Replacements in a minibinder against a Pararhodospirillum chemotaxis protein

The surface in question is a patch of strands and loops, with neighbouring helices, on a chemotaxis signal transduction protein from Pararhodospirillum. The minibinder covering it has 69 residues and two helices. All structures and outcomes here are computed predictions, unverified by measurement.

Target sequence: MPRTNTMTPCADAPPTLEAILARRQGGPATPVIDVNEPTLKMVVFGLERDLFALPGEQVREILPGTPAFFLPGCPSGVEGVLTVRGDVEPVVCLRTVLRYPPPPAGLGSRLLLAQAAGLRAGLRVDRVTDVMDLPASALHPPPATTNESLRPWVRGVFLADAKPVTVLDAEGVFQCLQPTET

Starting design, initially the running best: DEHEEEEEEKKEKKKFKKFLKKFQQFREAQKELRKILEDDGFSPDEIEEELIEWFIQAWKEFMKILRRQ

Predicted structure:
């Protein structure tokens, strides 16, 4: 039944019907062979040239990078507030939290409305690059070279297109920000 | 309660978590203000502006108390 000519460049061996059907379904691999591995939803985002992710269950929404209204006296990393569907939400600059330089003028941004451990805040990131399902076995423990100050916030690391993606935990982010001087 | 200070012996590194918890308390408290503004016929844009202003002012008062402690 293998079909032939057309949409894909054929090397010599046409794909099997099973491979074609698995691709068309689009979700986790669904062959008749048992692939019951649990998956982890990941929201992949960038800061400068680095890739990070949050577990999807910790992200309620992905929002436009709207400027926040300034809120005086906040801890370092807090930009201010904005409303999301009528709720006032704090906005946290993740570059500041992770000790990146400020963004260049005119760099766009996005907000991840993150929630964990009963806390909620919008996390400003440079960009959102993917929302994907990751096989649980693909998530590896943080490497020993992970920055010590970042390590409490890191759930693990995985590869996407041969690039490392550091998975953060929003609860850790909320609890481990540096204190502000008096 | 004079014996139990709200004085936090907590380390400065937990200040952000306290901020988020207090922020959420203010957010929960503003629900009554929203209802009042809706009942008074404010438009959605006016309500949003008033909620932001109320929140900023409530936060400023909280910061005054925290600094005095």
């Amino acid at each position: 039944m293998p079909r032939t000519n057309t949409m894909t460049p054929c090397a010599d061996a046409p794909p099997t019907l099973e491979a074609i059907l698995a691709r068309r379904q689009g979700g986790p691999a669904t062959p008749v062979i048992d692939v019951n591995e649990p998956t982890l939803k990941m929201v992949v985002f960038g800061l400068e040239r680095d890739l990070f992710a949050l577990p999807g269950e910790q992200v309620r929404e992905i929002l436009p990078g709207t400027p926040a209204f300034f809120l005086p006296g906040c801890p370092s990393g807090v930009e201010g507030v904005l409303t999301v569907r009528g709720d006032v939400e704090p906005v946290v600059c993740l570059r500041t939290v992770l000790r990146y330089p400020p963004p260049p003028a005119g760099l766009g941004s996005r907000l991840l409305l993150a929630q964990a451990a009963g806390l909620r805040a919008g996390l400003r990131v440079d960009r959102v690059t993917d929302v994907m399902d990751l096989p649980a076995s693909a998530l590896h423990p943080p490497p020993a070279t992970t920055n010590e100050s970042l390590r409490p916030w890191v759930r693990g690391v995985f590869l996407a297109d041969a690039k490392p993606v550091t998975v953060l935990d929003a609860e850790g982010v909320f609890q481990c920000l540096q204190p502000t001087e008096t | 309660d004079e014996h139990e200070e709200e004085e936090e012996e907590k380390k400065e590194k937990k200040k952000f978590k306290k901020f988020l918890k207090k922020f959420q308390q203010f957010r929960e408290a503003q629900k009554e203000l929203r209802k009042i503004l809706e009942d008074d016929g404010f438009s959605p844009d006016e309500i949003e502006e008033e909620l932001i202003e109320w929140f900023i002012q409530a936060w400023k008062e909280f910061m005054k108390i925290l600094r005095r402690q």

Design 1. What does L20M, in the binder's first helix, do? Prediction: Affinity is expected to stay about the same. The start has no reliable placement on the target, and although the flexible Met20 rests against target Leu119, this brings no evident benefit. The start remains the running best.

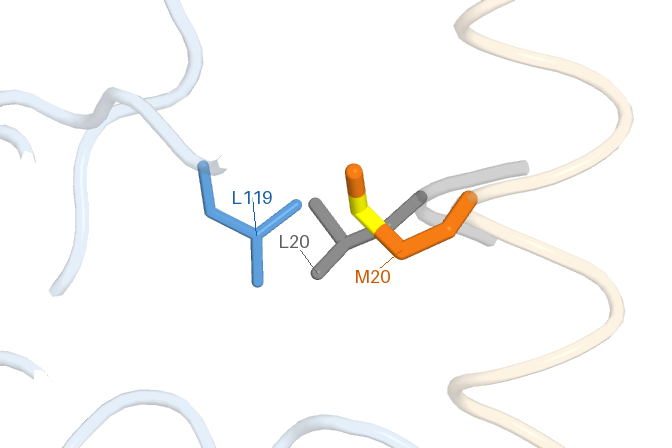
L20M by target Leu119, with the old binder overlaid on the new pose, the old side chain gray, the new orange and target residues blue. Throughout, dashed lines are the polar contacts of just the one model drawn; the text counts only contacts that most of the models share.

Design 2. How does Q30L, further along that helix, fare? Prediction: The modelled interface is essentially no better or worse. Leu30 puts a nonpolar group against target Val88, a reasonable chemical match, but apparently too little on its own. It is not kept.

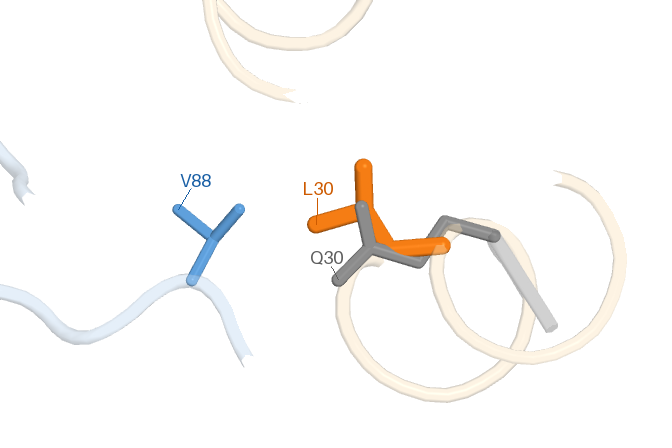
Q30L beside target Val88.

Design 3. What follows from K13E, a charge reversal in the first helix? Prediction: Predicted affinity hardly moves. The binder's position is uncertain with either lysine or glutamate, so no contacts can be compared. Lys13 stays.

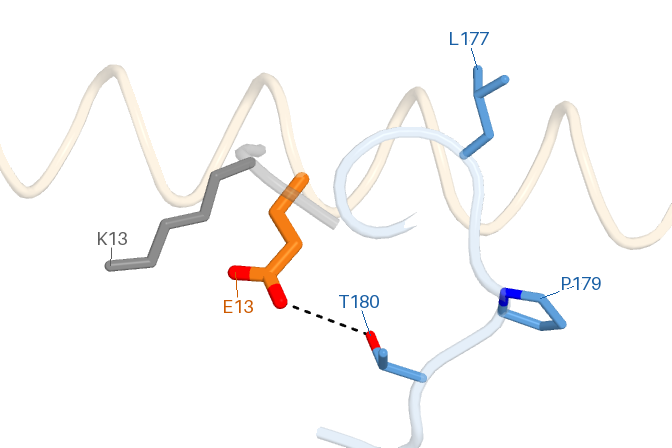
K13E with target Leu177, Pro179 and Thr180.

Design 4. What do K13R and K31R do together in the first helix? Prediction: This is about as good a predicted binder as the start. Both replacements preserve positive charge, and the binder still finds no dependable position. Neither is kept.

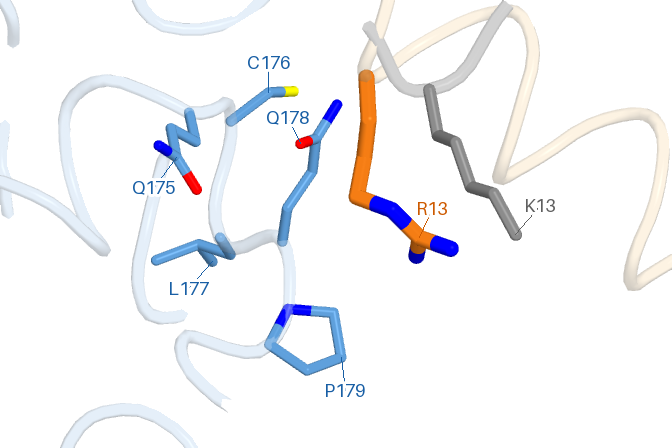
K13R with target residues Gln175 through Pro179.

Design 5. What happens with Q24N in the first helix and W59L in the second? Prediction: The modelled interface improves greatly. The binder now has a defined position, in which Asn24 hydrogen-bonds to the backbone of target Gly118 and lies against Leu119, while Leu59 grazes target Leu71 and Val81. The shorter amide may suit that backbone, or removing the bulky tryptophan may let the helices settle; their contributions cannot be separated. This becomes the running best.

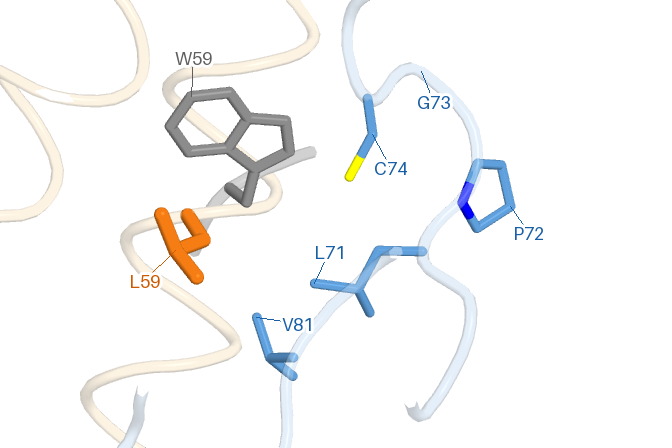
W59L among target Leu71, Pro72, Gly73, Cys74 and Val81.

Design 6. How does K17H, in the first helix, compare? Prediction: Expected binding strength is little changed. Like lysine, His17 leans on target Gln175, and it adds a hydrogen bond to the Phe174 backbone, while binder Lys21 closes on target Leu119. The extra contacts bring no clear gain, so Lys17 stays.

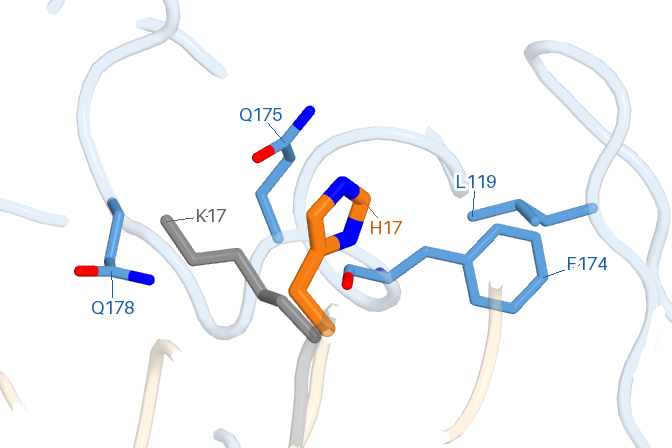
K17H near target Leu119, Phe174, Gln175 and Gln178.

Design 7. What is the effect of L59N in the second helix? Prediction: Predicted affinity falls sharply. Where leucine only brushed target Leu71 and Val81, Asn59 presses on Leu71 and hydrogen-bonds to the Pro72 backbone. Binder Arg27 and Gln30 also gain contacts, but Met63 loses target Leu71 and Cys74. A polar amide probably suits this greasy spot poorly, even with a hydrogen bond. Leu59 is retained.

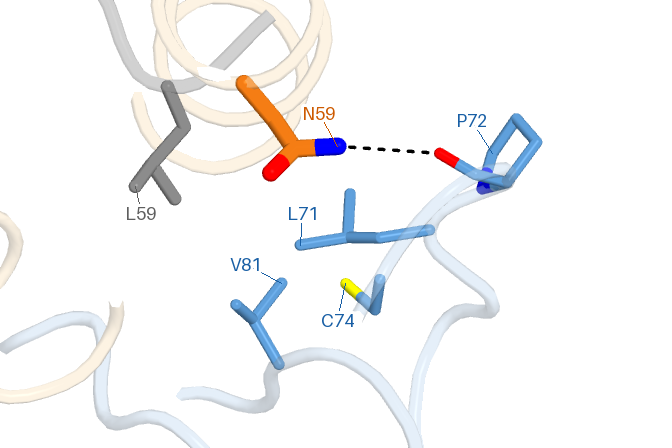
L59N with target Leu71, Pro72, Cys74 and Val81.

Design 8. What comes of F23V and I52S, one in each helix? Prediction: The design is expected to be a much weaker binder. Phe23 had covered target Val81, Val88, Glu89 and Pro90, and Ile52 had met Val88; now the binder cannot be placed reliably. Both replacements remove nonpolar bulk, so either could be responsible. Both are dropped.

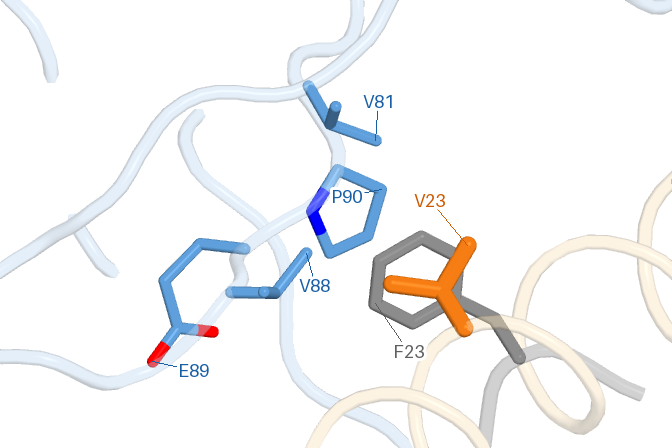
F23V facing target Val81, Val88, Glu89 and Pro90.

Design 9. And K21Y with F23R, both in the first helix? Prediction: The modelled interface deteriorates severely, and the binder's placement becomes uncertain. Lys21 had only skimmed target Leu119, whereas Phe23 covered a largely nonpolar patch. Putting a charge there is the likelier cause, though the pair leaves this unproven. The running best stands.

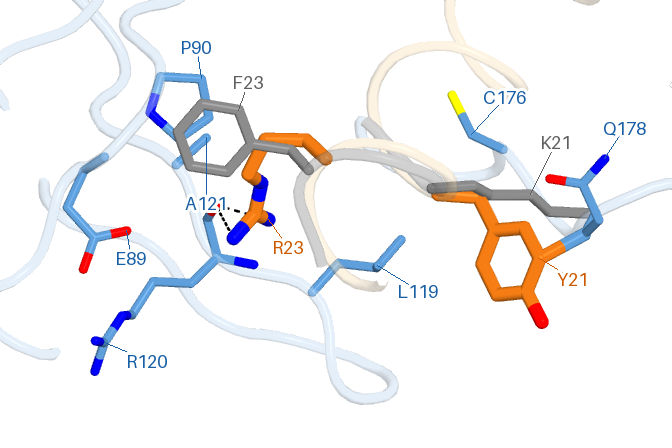
F23R and K21Y with target Glu89, Pro90, Leu119, Arg120, Ala121, Cys176 and Gln178.

Design 10. How do E9W in the first helix and M63Y in the second fare? Prediction: They make a far poorer predicted binder. Trp9 trades a salt bridge with target Arg99 for packing against Thr96, Arg99 and Cys176, although binder Glu6 takes up the bridge. Methionine had nestled against target Leu71, Gly73 and Cys74, but Tyr63 just grazes the last two, and binder Ile52 leaves target Val88. Either large ring might unseat the binder, and neither is kept.

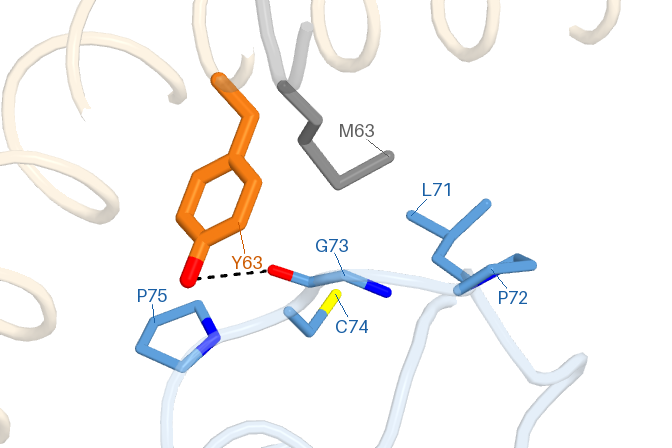
M63Y at the target loop from Leu71 to Pro75.

Design 11. What results from F23W in the first helix and I56A in the second? Prediction: A steep fall in predicted affinity. Trp23 keeps the partners of phenylalanine and adds a hydrogen bond to the target Val88 backbone. Ala56, however, scarcely reaches target Leu71, which isoleucine had rested on, and binder Met63 and Ile52 lose Leu71 and Val88 respectively. Looser second-helix packing may outweigh several new first-helix contacts, but either replacement could cause it. Both are discarded.

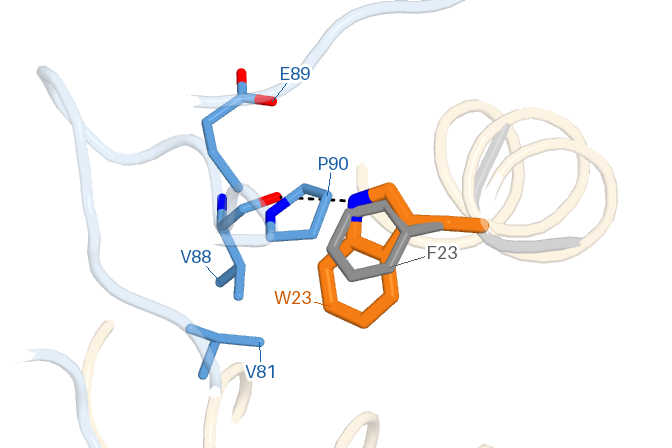
F23W against target Val81, Val88, Glu89 and Pro90.

Design 12. What does F55Q do in the second helix? Prediction: The modelled interface deteriorates. Gln55 still touches target Val88 and adds a hydrogen bond to the Gly86 backbone, yet binder Ile52 loses Val88, and Met63 exchanges target Cys74 for Pro72. An amide is probably a poorer cover for valine than a phenyl ring. Phe55 stays.

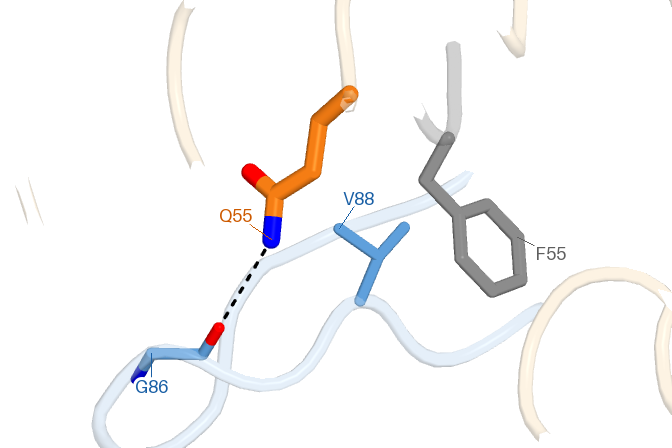
F55Q beside target Gly86 and Val88.

Design 13. How does M63L, toward the end of the second helix, compare? Prediction: It is a better predicted binder. Leu63 keeps target Leu71 and Cys74 while giving up Gly73. Binder Leu59 and Lys60 now settle on Leu71, and Glu12 on target Ser76. The shorter, branched side chain may let the helix sit more snugly against this loop. This design becomes the running best.

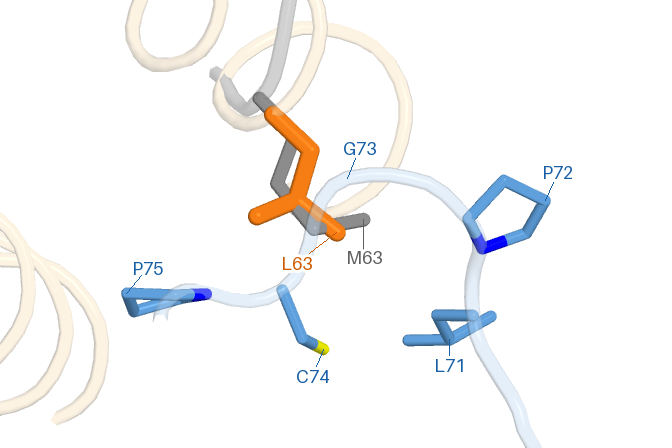
M63L alongside target residues Leu71 through Pro75.

Design 14. What happens with F55W in the second helix? Prediction: Much weaker binding is expected. Trp55 meets target Val88 as phenylalanine did, and binder Arg27 gains a hydrogen bond to the target Arg120 backbone, but binder Leu59, Lys60 and Leu63 all lose target Leu71. The larger ring may lever the helix away. Given the glutamine result, size and nonpolar character both seem to matter here, and Phe55 is retained.

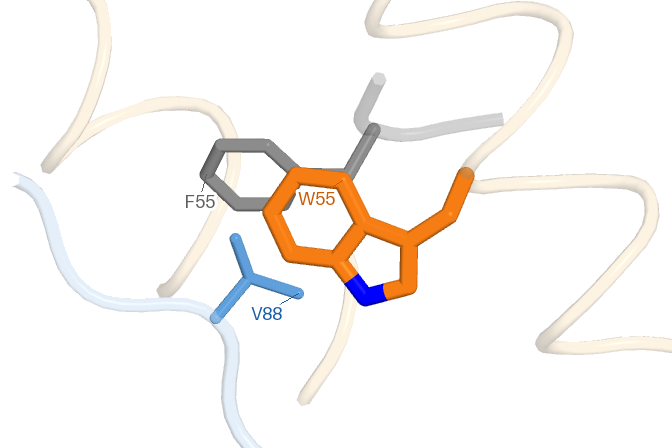
F55W next to target Val88.

Design 15. What is the effect of K21W in the first helix? Prediction: Predicted affinity stays roughly level. Tryptophan, like lysine, only brushes target Leu119, suggesting a peripheral position where bulk gains little. Lys21 stays.

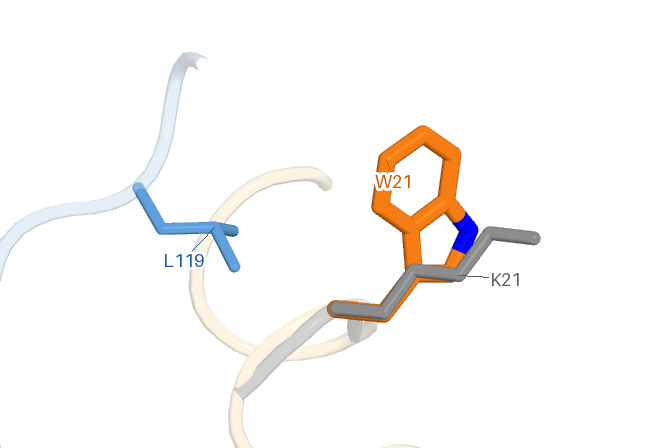
K21W near target Leu119.

Design 16. How do L20R and L63Y, one in each helix, fare? Prediction: The modelled interface deteriorates greatly. Leu20 had rested on target Pro90 and Phe174, and Leu63 on Leu71 and Cys74; now no trustworthy placement emerges. A charge at the first nonpolar site or a large ring at the second could explain it. Neither is kept.

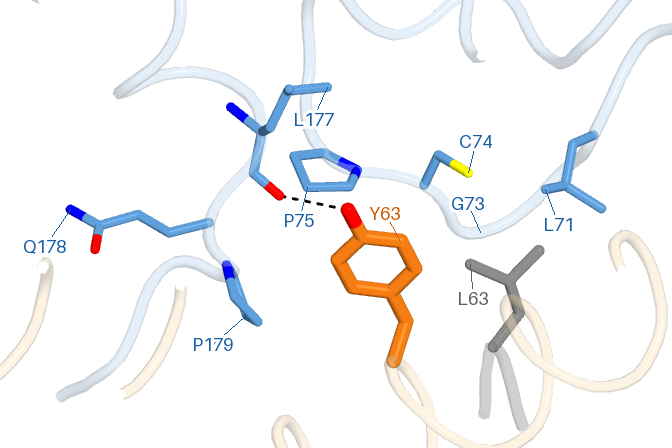
L63Y with target Leu71, Gly73, Cys74, Pro75, Leu177, Gln178 and Pro179.

The overall best is design 13, which carries Q24N, W59L and M63L and is expected to be a far stronger binder than the start.

Final sequence: DEHEEEEEEKKEKKKFKKFLKKFNQFREAQKELRKILEDDGFSPDEIEEELIEWFIQALKEFLKILRRQ

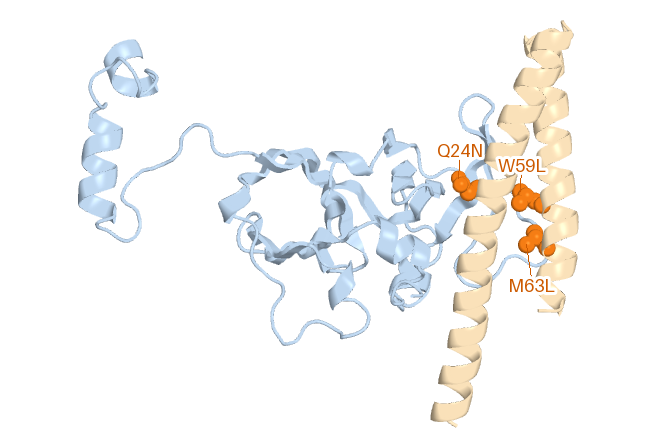
The final complex, with the target pale blue, the binder pale orange and side chains differing from the start as orange spheres.

The predictions favor a nonpolar binder face spanning both helices. On the first, Phe16 lies against target Gly77, Val78, Val92, Val97, Phe174 and Cys176, and Phe19 against Pro75 and Val78, though neither was varied. Binder Leu20 covers target Pro90 and Phe174, and Phe23 covers Val81 and Val88 through Pro90. On the second, binder Ile52 and Phe55 meet target Val88, with phenylalanine preferred to glutamine or tryptophan, while leucines at 59 and 63 suit the target's Leu71 loop. Around this core, binder Asn24 hydrogen-bonds to the target Gly118 backbone, and Glu9 and Arg27 form salt bridges with target Arg99 and Glu89.

The predictions disfavor polar amides at binder positions 55 and 59, even when they add hydrogen bonds, and extra bulk that costs packing on target Leu71. Arginine at 20, valine, arginine or tryptophan at 23, and tyrosine at 63 also look best avoided, although each was tried only alongside another replacement.